Scientist: The target, a cupin type-2 domain-containing protein from Bacteroidales, has this sequence: MSNIKIMNKGEKYAHATIGCIKGFEGKQFVKEATEATSCEISLGTLQTGMLVPFFHNHKANEENYIILSGTGKFQVNDDVFEIGEGSVIRVSPGCDRNLKCTSAEPMTYICIQAKDGSLEGYTMTDAEITERENLL

The starting nanobody is: QVQLVESGGGLVQAGGSLRLSCAASGSLDGEYIIGWYRQAPGKQRELVAAISDDGGINYADSVKGRFTISRDNAKNTVYLQMNSLKPGDTAVYYCNLQIITPEYWPVYWGQGTQVTVSS

This is the structural model for those sequences.
Amino acid sequence: MSNIKIMNKGEKYAHATIGCIKGFEGKQFVKEATEATSCEISLGTLQTGMLVPFFHNHKANEENYIILSGTGKFQVNDDVFEIGEGSVIRVSPGCDRNLKCTSAEPMTYICIQAKDGSLEGYTMTDAEITERENLL
Amino acid sequence: QVQLVESGGGLVQAGGSLRLSCAASGSLDGEYIIGWYRQAPGKQRELVAAISDDGGINYADSVKGRFTISRDNAKNTVYLQMNSLKPGDTAVYYCNLQIITPEYWPVYWGQGTQVTVSS
């Protein structure tokens, strides 16, 4: 079983944690813990020199990778490029992809998988400023 | 929880051969990737070879044509046949298993086995 912990869960929001990302090795999906319905988020850590030894692609879903720490290389089909903290990589359906940690520290990342083309709104068109007592 | 036990390392002359074994506790069912990484002193751990549950195989370029990965499902054991060994192959070799489930892809490591290739 995963190391994911439910911190709070209700109809309007859910909060879960996998603890220290760098102390975790592998890939953890969070969809069931948060009951997400619009995308599948995973958090992963690759130790130095690690990669997934096989490529994969998706038939219908777009993936976005966000590198949180460490450095490495990312490959899409035959294209290879350097990645590091702050890199964001969108991969379209049908494209083979993989990534590798090349730094001494582990490379941590988020992968967000969603149906290609499903974004119908964004902050300027979907968001509304509201009034509420700040309790923070 | 899966335990991995490596064996077969040792000291060998350049040009020689060794066969590494990695035995997994319990049956390896479902989707998984199992294989070998190595780490030489002062260097980063690197992929050597891996085999998937459906038989796909990947080798590092530095070992292609010299090393062969295989498995015996009845014994839950993966092997690495290492031929034409070079001093540059000297390293601790680690068995690595990644189990693939819909919720979680845990990674397991063996304790490693030393391979030393003398000139």

Where do they meet?

Colleague: Numbering each chain sequentially, the binder's CDR3 runs along target residues F24 to F29, near M1, S2 and E32. Its framework, CDR1 and CDR2 cover a target loop from T48 to F54. All structures and binding verdicts here are predictions, untested by experiment.

Scientist: What does the binder's W to F at position 105 do?

Colleague: W105 lies against target K27 and F29, and shares a backbone hydrogen bond with K27. Computed binding holds steady. Phenylalanine keeps these contacts, so the smaller ring seems sufficient, although binder Y104 loses target F24. The starting design remains the incumbent.

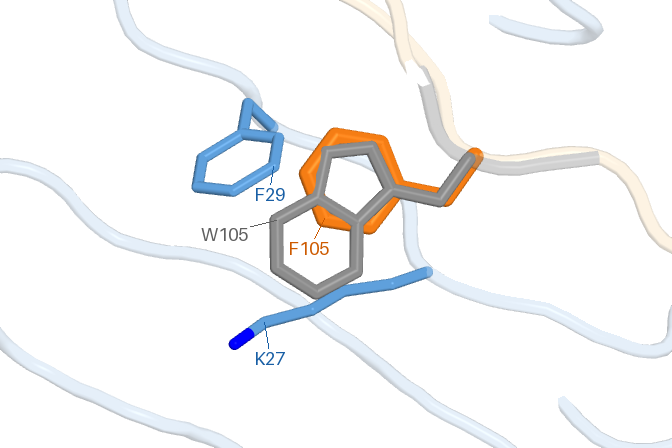
W to F at position 105 beside target K27 and F29, with the old side chain gray, the new one orange and target residues blue. Throughout, dashed lines are the polar contacts of just the one model drawn; some don't hold up in repeat predictions, and the text doesn't count them.

Scientist: And G to V at position 56, in CDR2?

Colleague: G56 only grazes target F54. The mutant is level by the score. Valine does rest against F54, but with no evident benefit, so glycine stays.

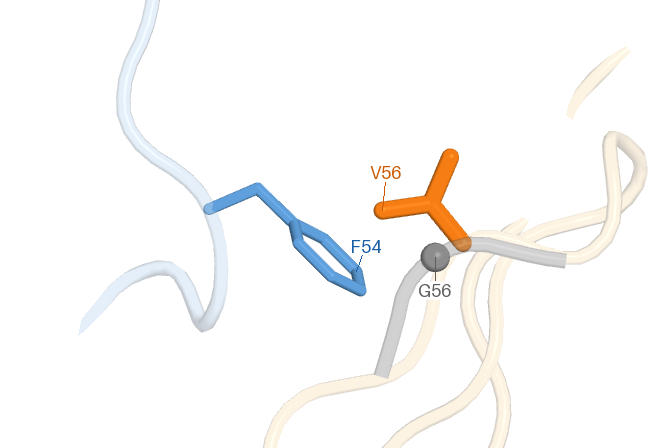
G to V at position 56, with target F54.

Scientist: What about G to K at position 56?

Colleague: From the same faint contact with F54, computed binding goes up, and this mutant becomes the incumbent. Lysine lies against the ring. Since valine also reaches it, contact alone is no explanation; lysine's length or charge may matter.

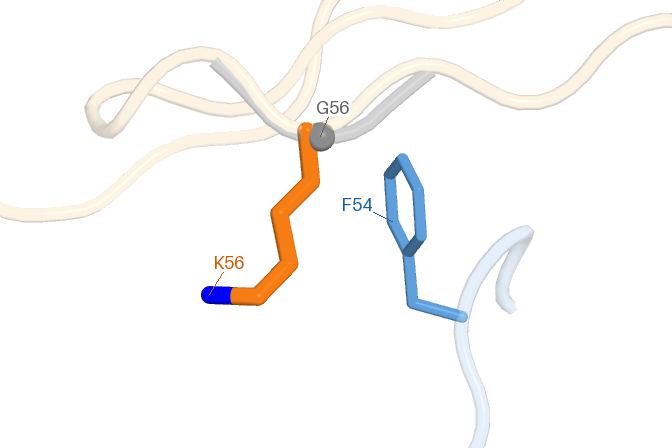
G to K at position 56, with target F54.

Scientist: Suppose we pair A to G at position 50 with Y to W at position 104?

Colleague: A50 in CDR2 touches target P53, while Y104 in CDR3 meets target M1, S2, F24 and Q28. The mutant is far inferior by the score. Glycine has no stable contact, and tryptophan misses F24. Binder Q98 gains P53, but binder S52, K56 and N58 all lose F54. Removing alanine's methyl may unsettle CDR2, though this pair cannot separate the causes.

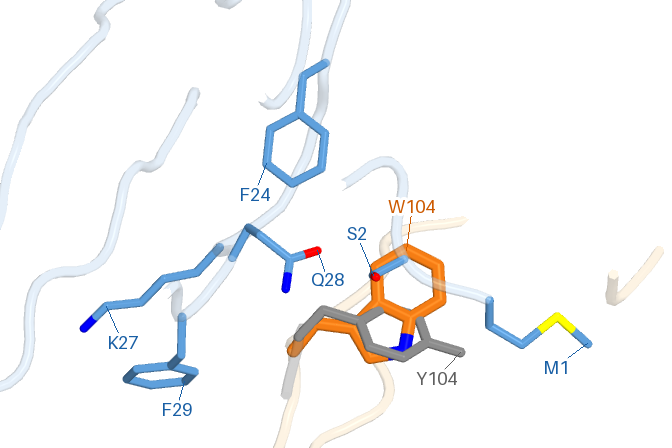
Y to W at position 104, with target M1, S2, F24, K27, Q28 and F29.

Scientist: How about I to V at position 57 with W to L at position 105?

Colleague: I57 brushes target F54, and W105 sits against K27 and F29. Computed binding goes down. Both replacements keep those contacts, leaving the drop unexplained. Position 105 may prefer an aromatic ring, but either substitution could be responsible.

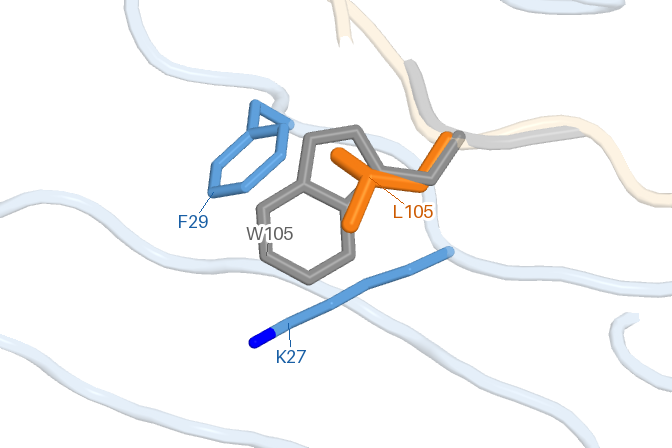
W to L at position 105, with target K27 and F29.

Scientist: What happens with V to T at position 107?

Colleague: V107 in CDR3 touches target E25 and M50, with a backbone hydrogen bond to E25. This mutant is inferior by the score. Threonine retains both E25 interactions but loses M50. It is nearly valine's shape, so its hydroxyl probably suits the greasy methionine less than a methyl does.

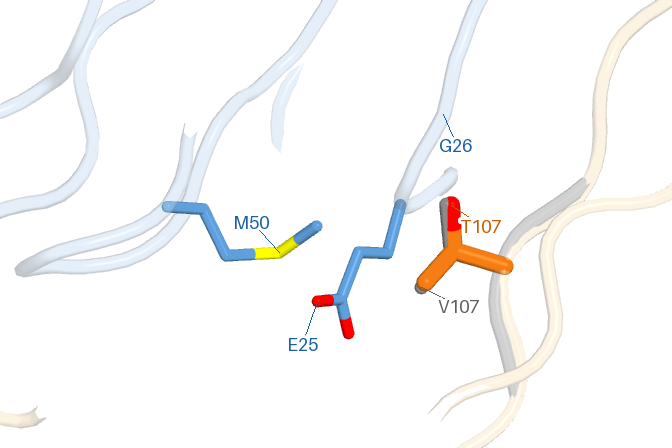
V to T at position 107, with target E25, G26 and M50.

Scientist: And next door, Y to V at position 108?

Colleague: Y108 hardly reaches target M1. Computed binding is essentially unchanged, so tyrosine stays. Valine makes no lasting target contact, suggesting this position contributes little.

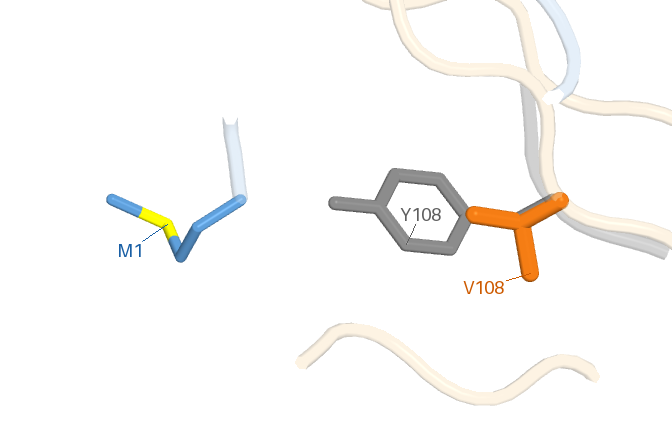
Y to V at position 108, with target M1.

Scientist: What does Y to W at position 104 do alone?

Colleague: Y104 contacts target M1, S2, F24 and Q28. The mutant ties with the incumbent by the score and is not kept. Tryptophan preserves these contacts, and binder A50 picks up F54. That points to glycine at 50, alone or in combination, as the source of the earlier large drop.

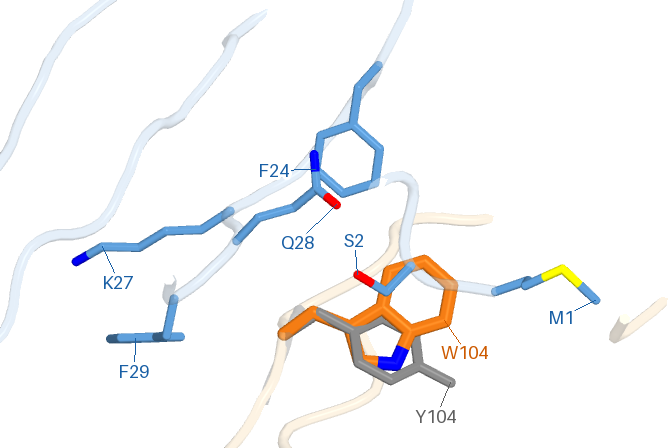
Y to W at position 104, with target M1, S2, F24, K27, Q28 and F29.

Scientist: What about E to D at position 103?

Colleague: E103 in CDR3 forms a backbone hydrogen bond with target F29, and its negative charge lies near target E32. Computed binding hardly moves, and glutamate stays. Aspartate keeps the bond and the like-charge pairing, so any repulsion presumably persists.

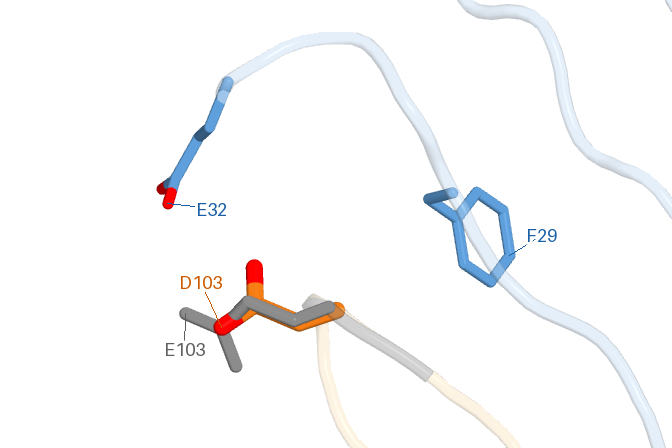
E to D at position 103, with target F29 and E32.

Scientist: And A to W at position 50?

Colleague: A50 rests on target P53. Computed binding goes down sharply. Tryptophan meets F54 instead, and binder Q98 gains P53. However, binder L47 loses P53, while binder Y37 and N58 lose hydrogen bonds to the backbone of L51 and P53, respectively. The bulky ring probably pushes the target loop out of place.

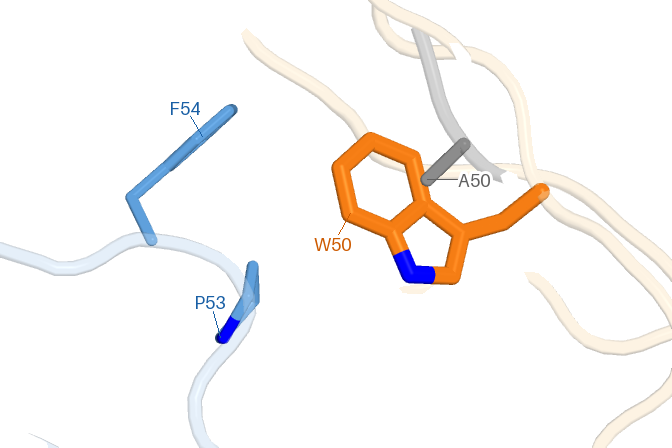
A to W at position 50, with target P53 and F54.

Scientist: How does S to M at position 52 fare with E to T at position 103?

Colleague: S52 in CDR2 touches target F54; E103 bonds to F29's backbone near E32. The mutant is superior by the score and becomes the incumbent. Methionine lies against F54, and threonine keeps the backbone bond while touching E32. More nonpolar surface on F54, relief of charge repulsion, or both could explain it.

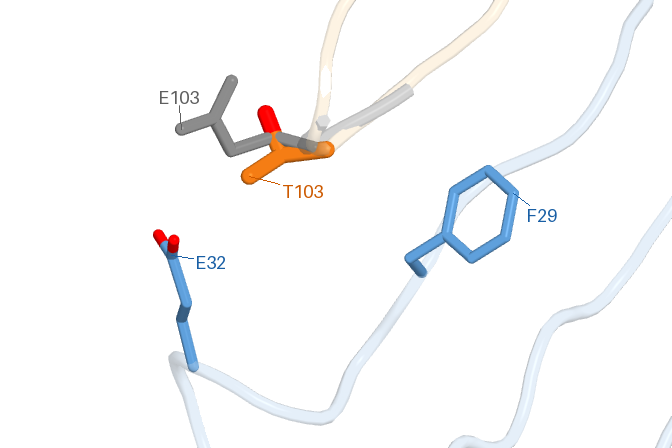
E to T at position 103, with target F29 and E32.

Scientist: What about P to K at position 102?

Colleague: P102 in CDR3 just skims target F29. The score shows no real difference, so proline stays. Lysine touches target E32 and forms a salt bridge with it. Perhaps the cost of shedding water, or losing proline's rigidity, offsets that attraction.

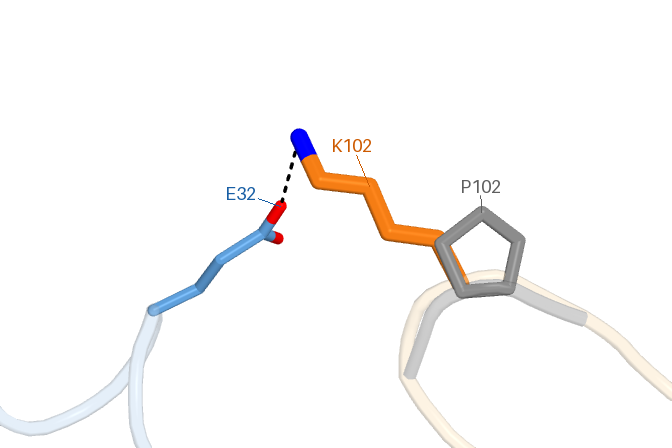
P to K at position 102, with target E32.

Scientist: And Q to I at position 98?

Colleague: Q98 in CDR3 makes marginal contact with target V52. Computed binding goes up, giving a new incumbent. Isoleucine settles against M50 and V52, whose hydrophobic side chains probably suit it better than they suit a polar amide.

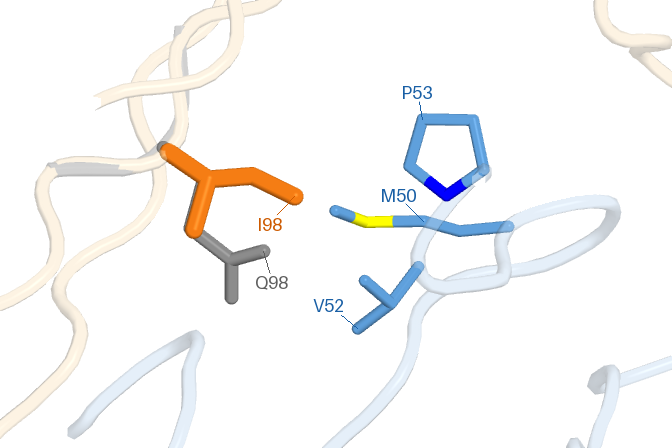
Q to I at position 98, with target M50, V52 and P53.

Scientist: What does Y to Q at position 104 do?

Colleague: Y104 still spans target M1, S2, F24 and Q28. By the score, the mutant is comparable, and tyrosine stays. Glutamine keeps only S2 and F24, so the ring's other contacts appear dispensable.

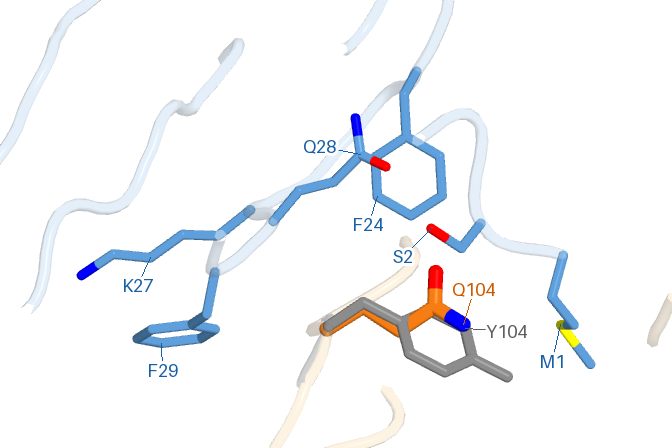
Y to Q at position 104, with target M1, S2, F24, K27, Q28 and F29.

Scientist: How about I to F at position 57?

Colleague: I57 sits at the fringe of target F54. Computed binding stays level, and the incumbent stands. Phenylalanine also only grazes F54, while binder K56 loses its contact there. The added ring apparently finds little to engage.

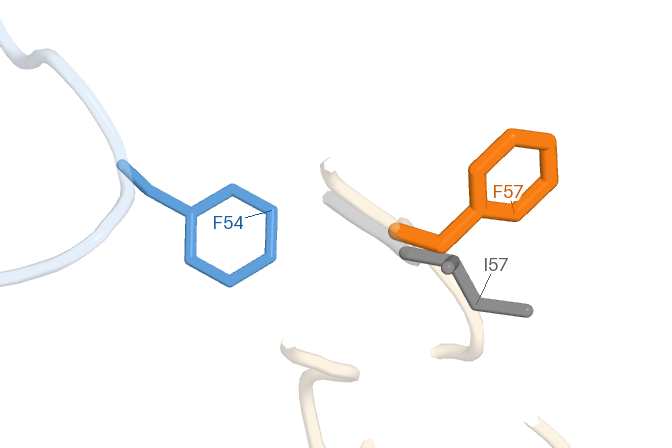
I to F at position 57, with target F54.

Scientist: And V to N at position 107?

Colleague: V107 now touches target E25, G26 and M50, and bonds to E25's backbone. The score makes this mutant inferior. Asparagine keeps only the E25 interactions. Binder I98 also loses M50 and V52, although A50 gains F54. As with threonine, a polar group seems to disturb the hydrophobic cluster around M50.

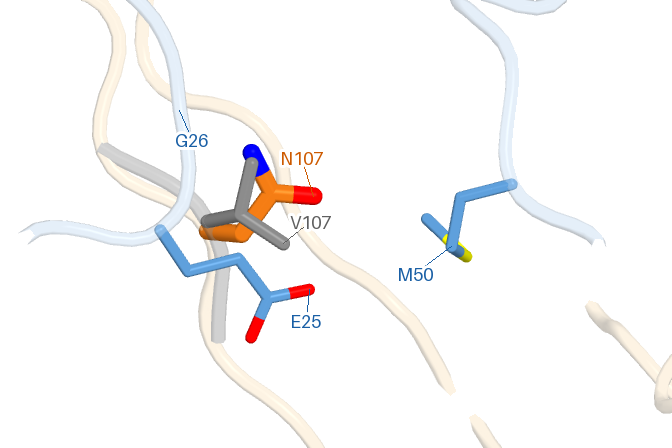
V to N at position 107, with target E25, G26 and M50.

Scientist: What about N to R at position 58 with T to S at position 103?

Colleague: N58 touches target F54 and hydrogen-bonds to P53's backbone; T103 has the backbone bond with F29. Computed binding is about the same, so neither substitution is kept. Arginine and serine preserve all these interactions, which probably explains the tolerance.

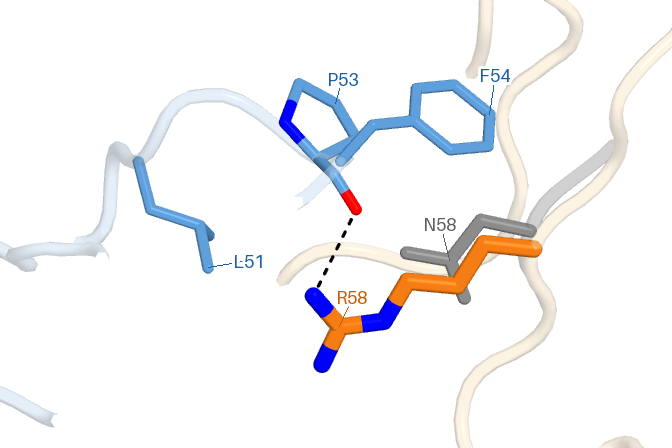
N to R at position 58, with target L51, P53 and F54.

Scientist: And Y to F at position 104?

Colleague: Y104 lies against target M1, S2, F24 and Q28. The mutant matches the incumbent by the score, so tyrosine stays. Phenylalanine makes the same contacts, suggesting the hydroxyl adds little.

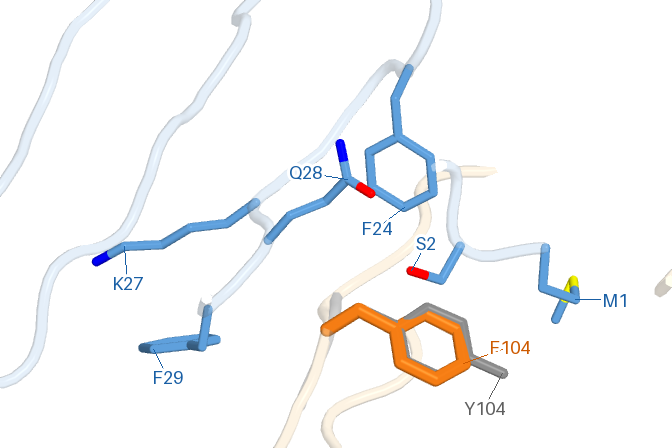
Y to F at position 104, with target M1, S2, F24, K27, Q28 and F29.

Scientist: Which design is best overall?

Colleague: The one carrying G to K at position 56, S to M at position 52, E to T at position 103 and Q to I at position 98. It is far superior to the start by the score, with a confidently predicted interface. Its sequence is: QVQLVESGGGLVQAGGSLRLSCAASGSLDGEYIIGWYRQAPGKQRELVAAIMDDGKINYADSVKGRFTISRDNAKNTVYLQMNSLKPGDTAVYYCNLIIITPTYWPVYWGQGTQVTVSS

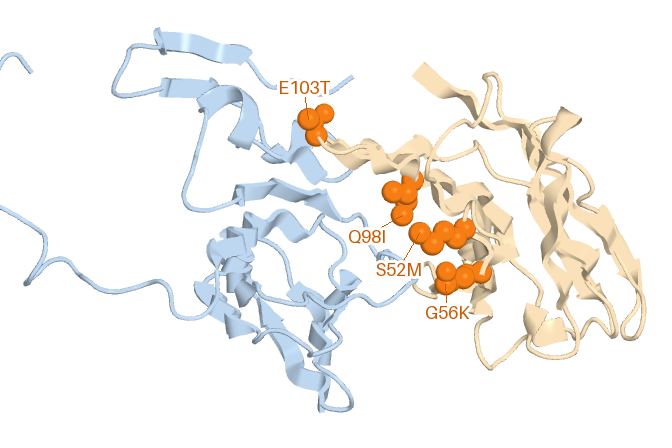
The final complex, with the target pale blue, the binder pale orange and side chains that differ from the start as orange spheres.

Scientist: So what does this target want from a binder?

Colleague: The predictions favor hydrophobic side chains around target M50 and V52, notably binder I98 and V107, alongside framework Y37 and W109. Against target P53 and F54, they favor a small alanine at binder position 50, lysine at 56, and possibly methionine at 52. Binder Y37 and N58 hold that loop's backbone through hydrogen bonds.

In CDR3, the best model has backbone bonds from binder positions 103, 105 and 107 to target F29, K27 and E25, respectively. Tryptophan or phenylalanine serves at 105, and an uncharged residue at 103 may help beside target E32. Positions 104 and 108 look permissive. The predictions argue against polar residues at 107, and against tryptophan, and probably glycine, at 50.